# Mutational series of a nanobody designed against a Leptospira DUF5615 protein

The target was a DUF5615 domain-containing protein from Leptospira, and the sequence used may represent a single domain. The site combined a helical surface bearing a proline and a phenylalanine with neighbouring loops rich in polar and acidic residues.

Target sequence: MLLYDANLSPNLVEHLSDIFPNSKHVFSLGIQSSDELIWEKAYEKKLIIVTKDNDFNKILEKKGFPPKIIQIKRGNCSTSSVVTLLKENCETIIAFTKNPEAGILFLV

Starting nanobody (VHH) sequence: QLQLVESGGGLVQAGGSLRLSCTASGSAAIMGWFRQGPGKEREFVAYIVVSTGTPYYADSVKGRFTISRDNAKNTLYLQMNSLKSEDTAVYYCAAIDERNDRLIVWGKGTRVTVSS

Co-folded model of the target and the binder:
């Protein structure tokens, strides 16, 4: 299950529901969008954080994983580009979720 | 700053219906509803993506509640049908400003009481 950060469109939940069912957008968690609070909720709910920014890297270095991070490295890209990127990398993402030695995946 | 004003709360019998409204003072990317029952933590109810009108619901309200929005009035609605005593709560409108996607803005809440 994925957790889409605030800088990603909540429409990703629906657009990717056939591949990543039961994913959520951070708005549905009802918390202020501090990176630390998002991290803690992702841990509690066993979600993988998907984000465009680097702020979770510092938390990962300090606290380790879980939760795991998927960081989109395309800069300011459209929602349709993000949908395509995640669909194209579906097998890599699935392998990443099962890898006990990997805490972050970069998608370009 | 974006401001949210809820209305439409009240007392209703179980099985009844009620519609909540929330008027926004500015543009939002996401608008939604949360609720807090007596002695409970605040929980998600529903949200709508303003640009597409796509709704999302918590499982506990799916099929009973409908979220919608009137763009011309900048007003969010929650139609609540088949109300149950467990729906008794203070209902809060919430939104993300289009210009600050990290900040959730909260209304002051409107009380809904469902009597058996």

All structures and binding outcomes were computed, not measured. Residues are numbered sequentially along each chain, not by an antibody scheme.

In the starting model, binder residues I30, F34, Y47, A94, I96 and I104 surrounded target F27, while binder I30, Y47 and V49 covered target P10. R102, in the binder's third complementarity-determining region (CDR3), formed salt bridges with target D5, D35 and D53.

## 1. V49Q+A94D+D101M

The V49Q+A94D+D101M mutant, set against the starting design, was predicted to be a far weaker binder. No reliable complex was obtained. Binder V49 had rested on target P10 and N11, A94 on target F27, and D101 on target A6. A carboxylate beside the F27 ring may have been costly, although the mutations were not separated. The starting design was retained.

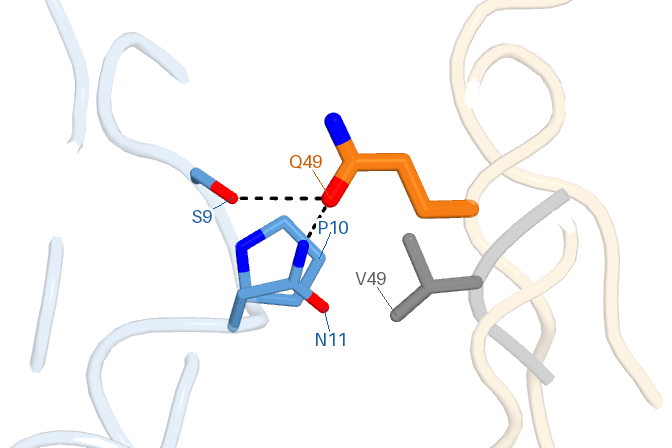
V49Q beside target S9, P10 and N11, with the old side chain in gray, the new one in orange and target residues in blue. Only one of the repeated predictions is pictured each time, with dashes for its possible hydrogen bonds; the text counts only contacts that most of the models share.

## 2. V49L+A95R+I96G

In the presence of V49L+A95R+I96G, predicted binding appeared essentially unaffected. Leucine preserved the packing of V49 against target P10 and N11, and binder residue 95 only grazed target F27 in either form. Binder positions 94 and 96 gave up their packing on that ring, a loss that was apparently minor or offset. The mutations were not kept.

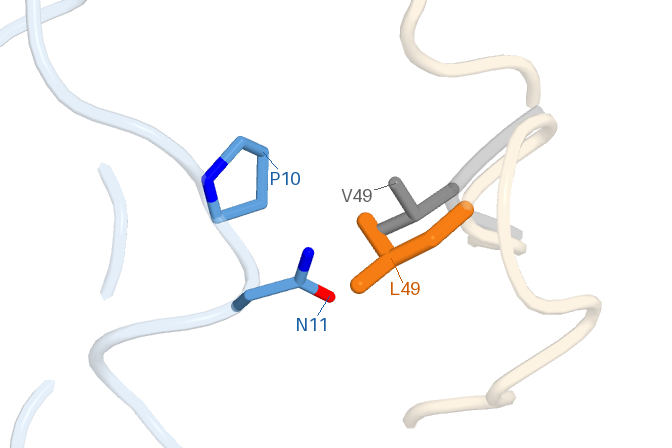
V49L beside target P10 and N11.

## 3. G32N+Y56E+R102Y

The modelled grip of G32N+Y56E+R102Y on the target was far looser than that of the starting design. The mutant could not be placed with confidence. Tyrosine could not reproduce the salt bridges of R102, and glutamate put a negative charge where Y56 had lain against target V13 and E14. Asparagine also added bulk near target F27. Any of these could have contributed, and none was kept.

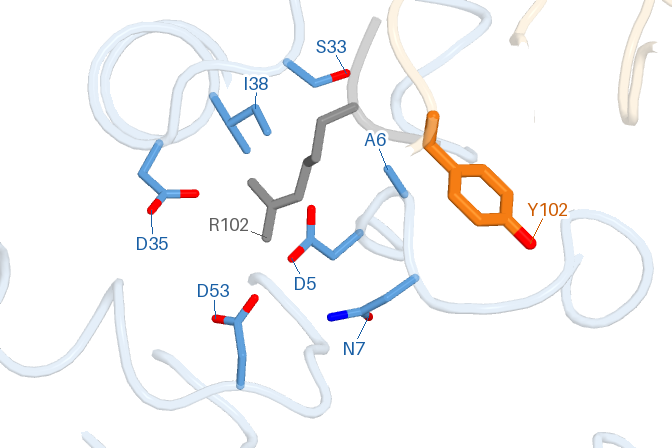
R102Y laid onto the earlier design's pose, near target D5, S33, D35 and D53.

## 4. G32F+Y56D

G32F+Y56D was computed to be a much weaker binder than the starting design and was discarded. Its bound position was uncertain. Binder G32 had only brushed target F27, but a glycine may matter for the space it leaves, which phenylalanine would fill. Alternatively, aspartate may have been repelled by target E14 while forfeiting the tyrosine's hydrogen bond to the target P10 backbone.

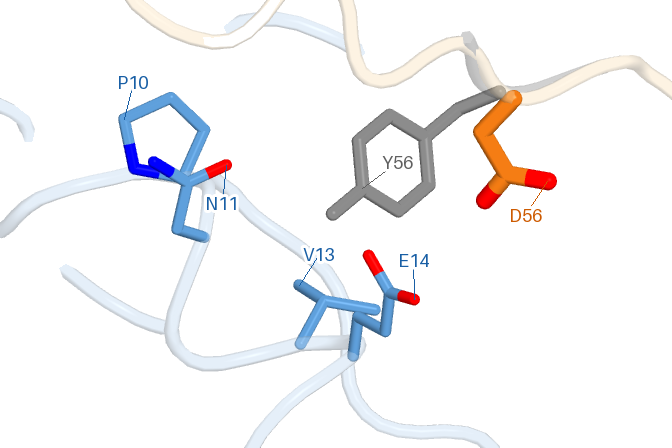
Y56D laid onto the earlier design's pose, near target P10, N11, V13 and E14.

## 5. I96V+D101L

With I96V+D101L, predicted binding appeared enhanced. The smaller valine still lay against target F27. Binder D101 had packed against target A6, whereas leucine made only glancing contact with target A6 and N7, so packing did not explain the gain. Removing a negative charge near an acidic surface may have helped, but neither mutation was tested alone. This became the best design so far.

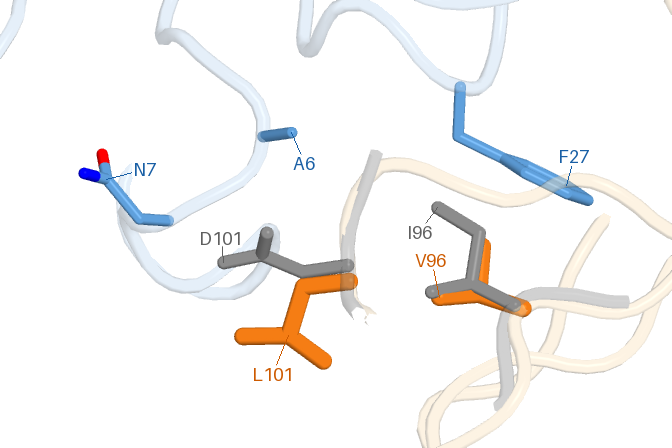
D101L and I96V with target A6, N7 and F27.

## 6. Y56T+R102K

The predicted grip of Y56T+R102K was tighter than that of mutant 5. Threonine exchanged the tyrosine's packing on target V13 for a hydrogen bond to target E14, against which binder T54 now also settled. Lysine stayed in contact with target S33 but lost the arginine's salt bridges. Gains around target E14 may have outweighed that loss. Both mutations were carried forward.

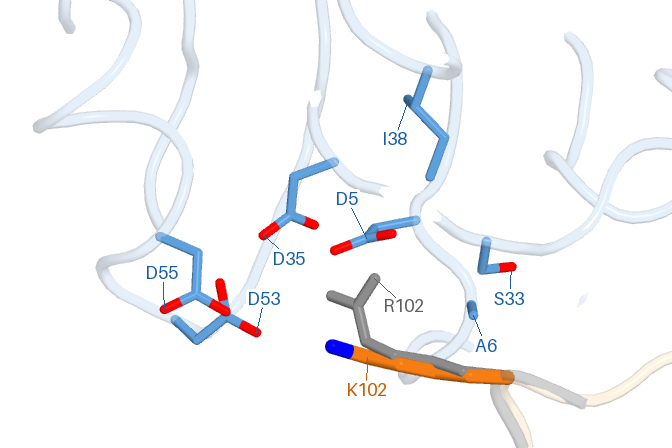
R102K among target D5, S33, D35, D53 and D55.

## 7. G32A+T54N+K102R

Set against mutant 6, G32A+T54N+K102R was predicted to be a far weaker binder and was not kept. It yielded no dependable complex. Binder T54 had hydrogen-bonded to target N11 and touched target E14, contacts that asparagine may have disturbed. Because arginine at 102 had been accommodated earlier, the likelier causes were T54N or the methyl group added at binder position 32, close to target F27.

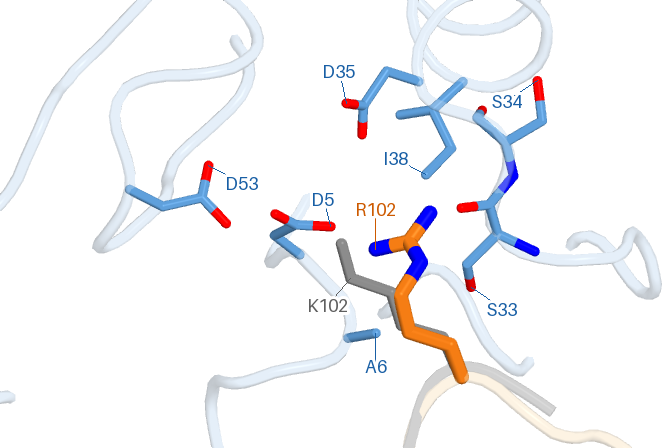
K102R laid onto the earlier design's pose, near target D5, S33, D35 and D53.

## 8. V49I+V96Q

In the presence of V49I+V96Q, modelled binding appeared about the same. Isoleucine maintained contact with target P10 and N11. Glutamine lay against target F27 and hydrogen-bonded to the target A6 backbone, and binder L101 gained packing on target N7. However, binder T52 and T54 lost their hydrogen bonds to target N11, and T54 left target E14. These changes may have cancelled, and mutant 6 remained the best design so far.

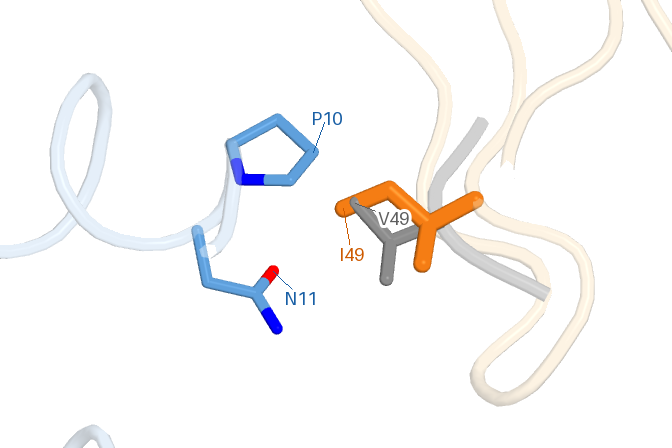
V49I beside target P10 and N11.

## 9. V49Q+K102Q

The computed grip of V49Q+K102Q was far looser than that of mutant 6, and the pair was dropped. No bound arrangement was well defined. K102Q removed a positive charge near the target's aspartates, while V49Q put a polar amide where valine had met target P10. V49Q had also been present in mutant 1, suggesting a preference for a nonpolar residue there without proving it.

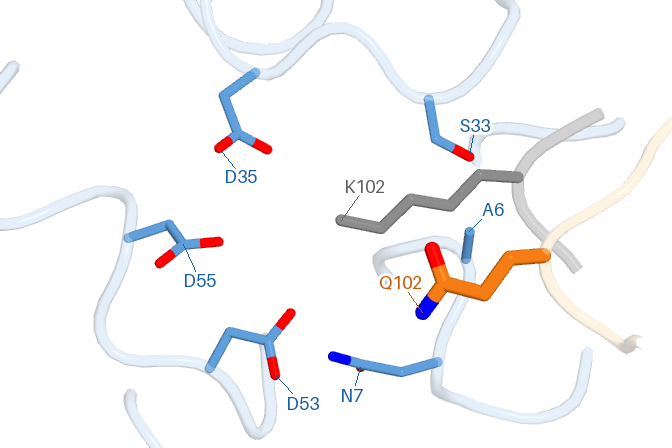
K102Q near target S33, D35, D53 and D55.

## 10. G32V+Y47I+I104L

G32V+Y47I+I104L was modelled as a much weaker binder than mutant 6 and was set aside. Its placement on the target was unreliable. Binder Y47 had spanned target P10 and F27 and hydrogen-bonded to the P10 backbone, a bond that an isoleucine side chain cannot make. Binder G32 and I104 also bordered target F27, so the mutations may have jointly distorted the pocket around that ring.

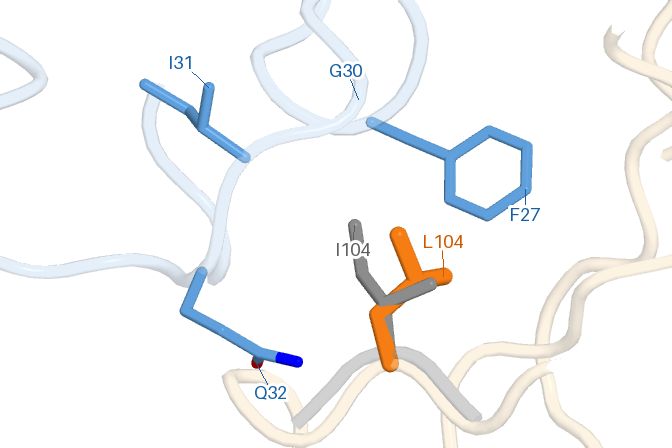
I104L laid onto the earlier design's pose, near target F27, G30, I31 and Q32.

## 11. Y47I+I104S

With Y47I+I104S, predicted binding appeared greatly diminished. No credible complex emerged, even with binder G32 intact. In addition to the loss of the tyrosine, a small polar serine replaced the isoleucine that had covered target F27 and G30. Reduced burial of F27 was a plausible cause, and mutant 6 was retained.

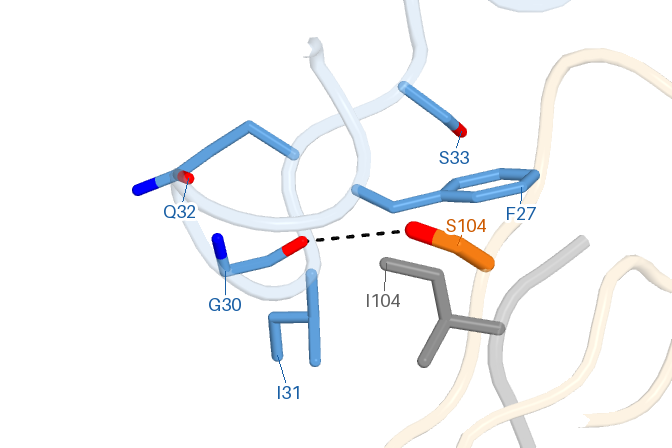
I104S near target F27, G30, Q32 and S33.

## 12. V96Q+K102R+I104F

The modelled grip of V96Q+K102R+I104F was tighter than that of mutant 6. Glutamine again hydrogen-bonded to the target A6 backbone, and arginine formed salt bridges with target D35, D53 and D55. Phenylalanine spread across target A6, V26, F27 and S33, giving up the isoleucine's contacts with target G30 and Q32. Binder T54 and T56 lost their contacts in the region of target N11 and E14.

V96Q had brought no net gain in mutant 8, so the charge pairing, the broader ring or their combination may have been responsible. All three mutations were carried forward.

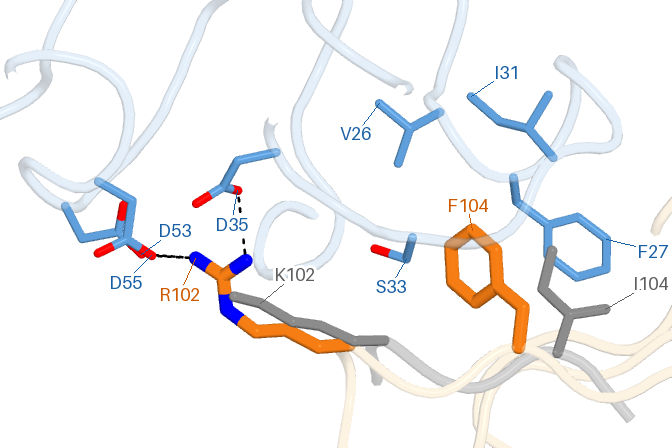
K102R and I104F with target V26, F27, S33, D35, D53 and D55.

## 13. V49I+L101P+F104I

Compared with mutant 12, V49I+L101P+F104I was predicted to be a weaker binder and was not kept. Binder residue 49 retained its contacts, whereas the packing of residue 104 narrowed to target F27. Proline touched target A6 and N7, but its constrained backbone may have suited CDR3 poorly. This possibility could not be separated from the loss of the aromatic ring.

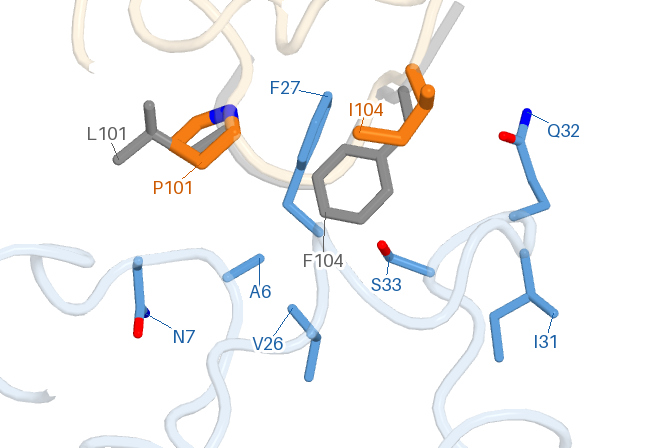
F104I and L101P with target A6, N7, V26, F27 and S33.

## 14. Y47L+L101Y

In the presence of Y47L+L101Y, computed binding appeared diminished. Leucine still reached target P10 and F27, and the new tyrosine lay against target A6 and N7 and hydrogen-bonded to target D53. However, binder A94 lost contact with target F27, and binder F104 with target A6 and V26. Leucine may have replaced the flat ring at 47 imperfectly, or Y101 may have displaced its neighbours. Mutant 12 remained the best design so far.

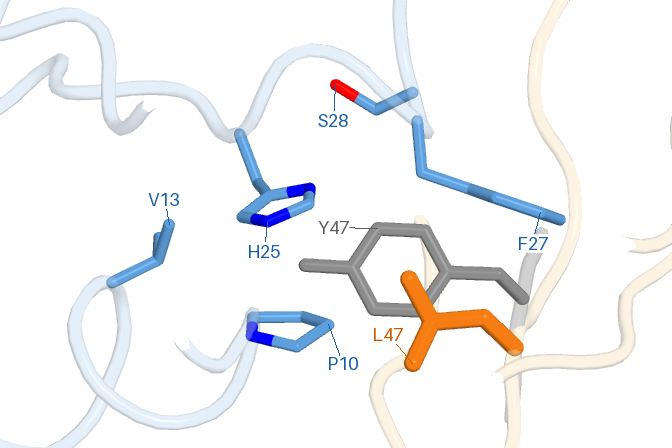
Y47L near target P10, V13, H25, F27 and S28.

## 15. G32D+V49L

The predicted grip of G32D+V49L was far looser than that of mutant 12, and both mutations were rejected. The complex could not be modelled reliably. V49L had been tolerated in mutant 2, which pointed to G32D and its added bulk and charge near target F27.

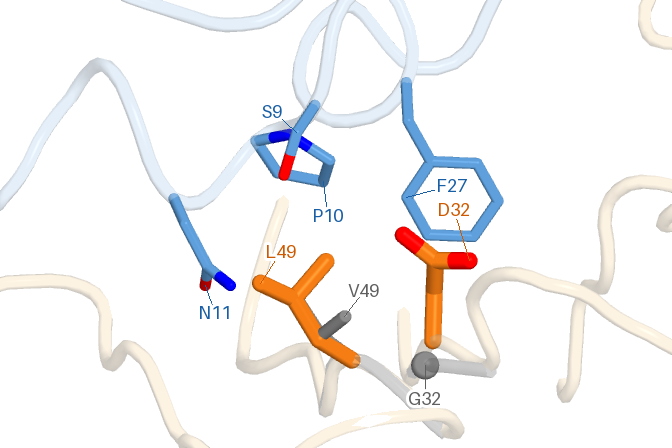
V49L and G32D laid onto the earlier design's pose, near target S9, P10, N11 and F27.

## 16. I30V+F104I

I30V+F104I, set against mutant 12, was predicted to be a roughly equivalent binder and was not adopted. Valine preserved packing on target P10 and F27. Isoleucine at 104 covered less of the target but regained a backbone hydrogen bond to target Q32, while binder T54 and T56 recovered hydrogen bonds to target N11 and E14, respectively. Phenylalanine therefore seemed replaceable, making L101P a likelier cause of the decline in mutant 13.

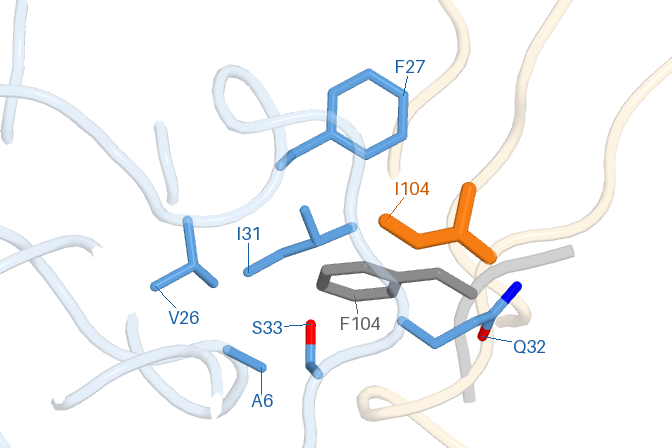
F104I with target A6, V26, F27, Q32 and S33.

## Final design and preferences of the target

Mutant 12 was the best design overall, with predicted binding far better than that of the starting design. It differed from the start by Y56T+I96Q+D101L+I104F, and its interface was modelled with confidence.

Final sequence: QLQLVESGGGLVQAGGSLRLSCTASGSAAIMGWFRQGPGKEREFVAYIVVSTGTPTYADSVKGRFTISRDNAKNTLYLQMNSLKSEDTAVYYCAAQDERNLRLFVWGKGTRVTVSS

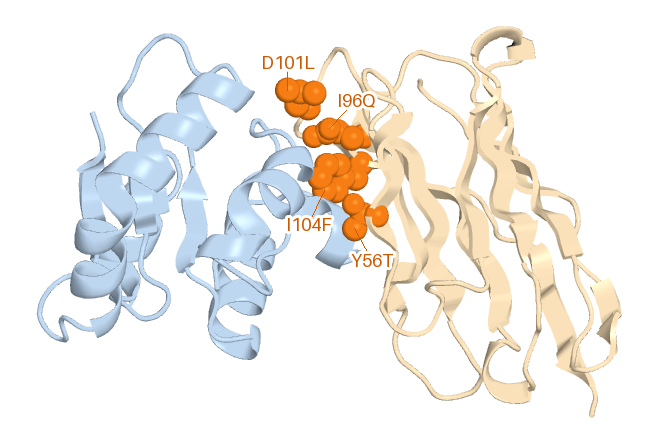
The final complex, with the target in pale blue, the binder in pale orange and side chains that differ from the start as orange spheres.

The predictions favored a largely hydrophobic enclosure for target F27 and P10, built from binder I30, F34, Y47, V49, A94 and F104, with binder F44 and W106 covering target S28 and G30. Tyrosine was preferred at binder position 47, aliphatic residues suited 30 and 49, and either phenylalanine or isoleucine served at 104. Position 96 was permissive, with glutamine offering both packing and a hydrogen bond to the target backbone.

Toward the target's acidic residues, the favored binders carried leucine at 101 and a positive charge at 102, where arginine formed salt bridges that lysine did not. At the other edge, they had threonines at 52 and 56, near target N11 and E14.

The predictions argued most consistently against replacing binder G32, since every mutant that did so fared far worse. Acidic residues at binder positions 56 or 94, glutamine at 49, aliphatic residues at 47, proline or tyrosine at 101, neutral residues at 102 and serine at 104 also accompanied weaker predicted binding. Because mutations were always made in combination, these preferences remain inferences.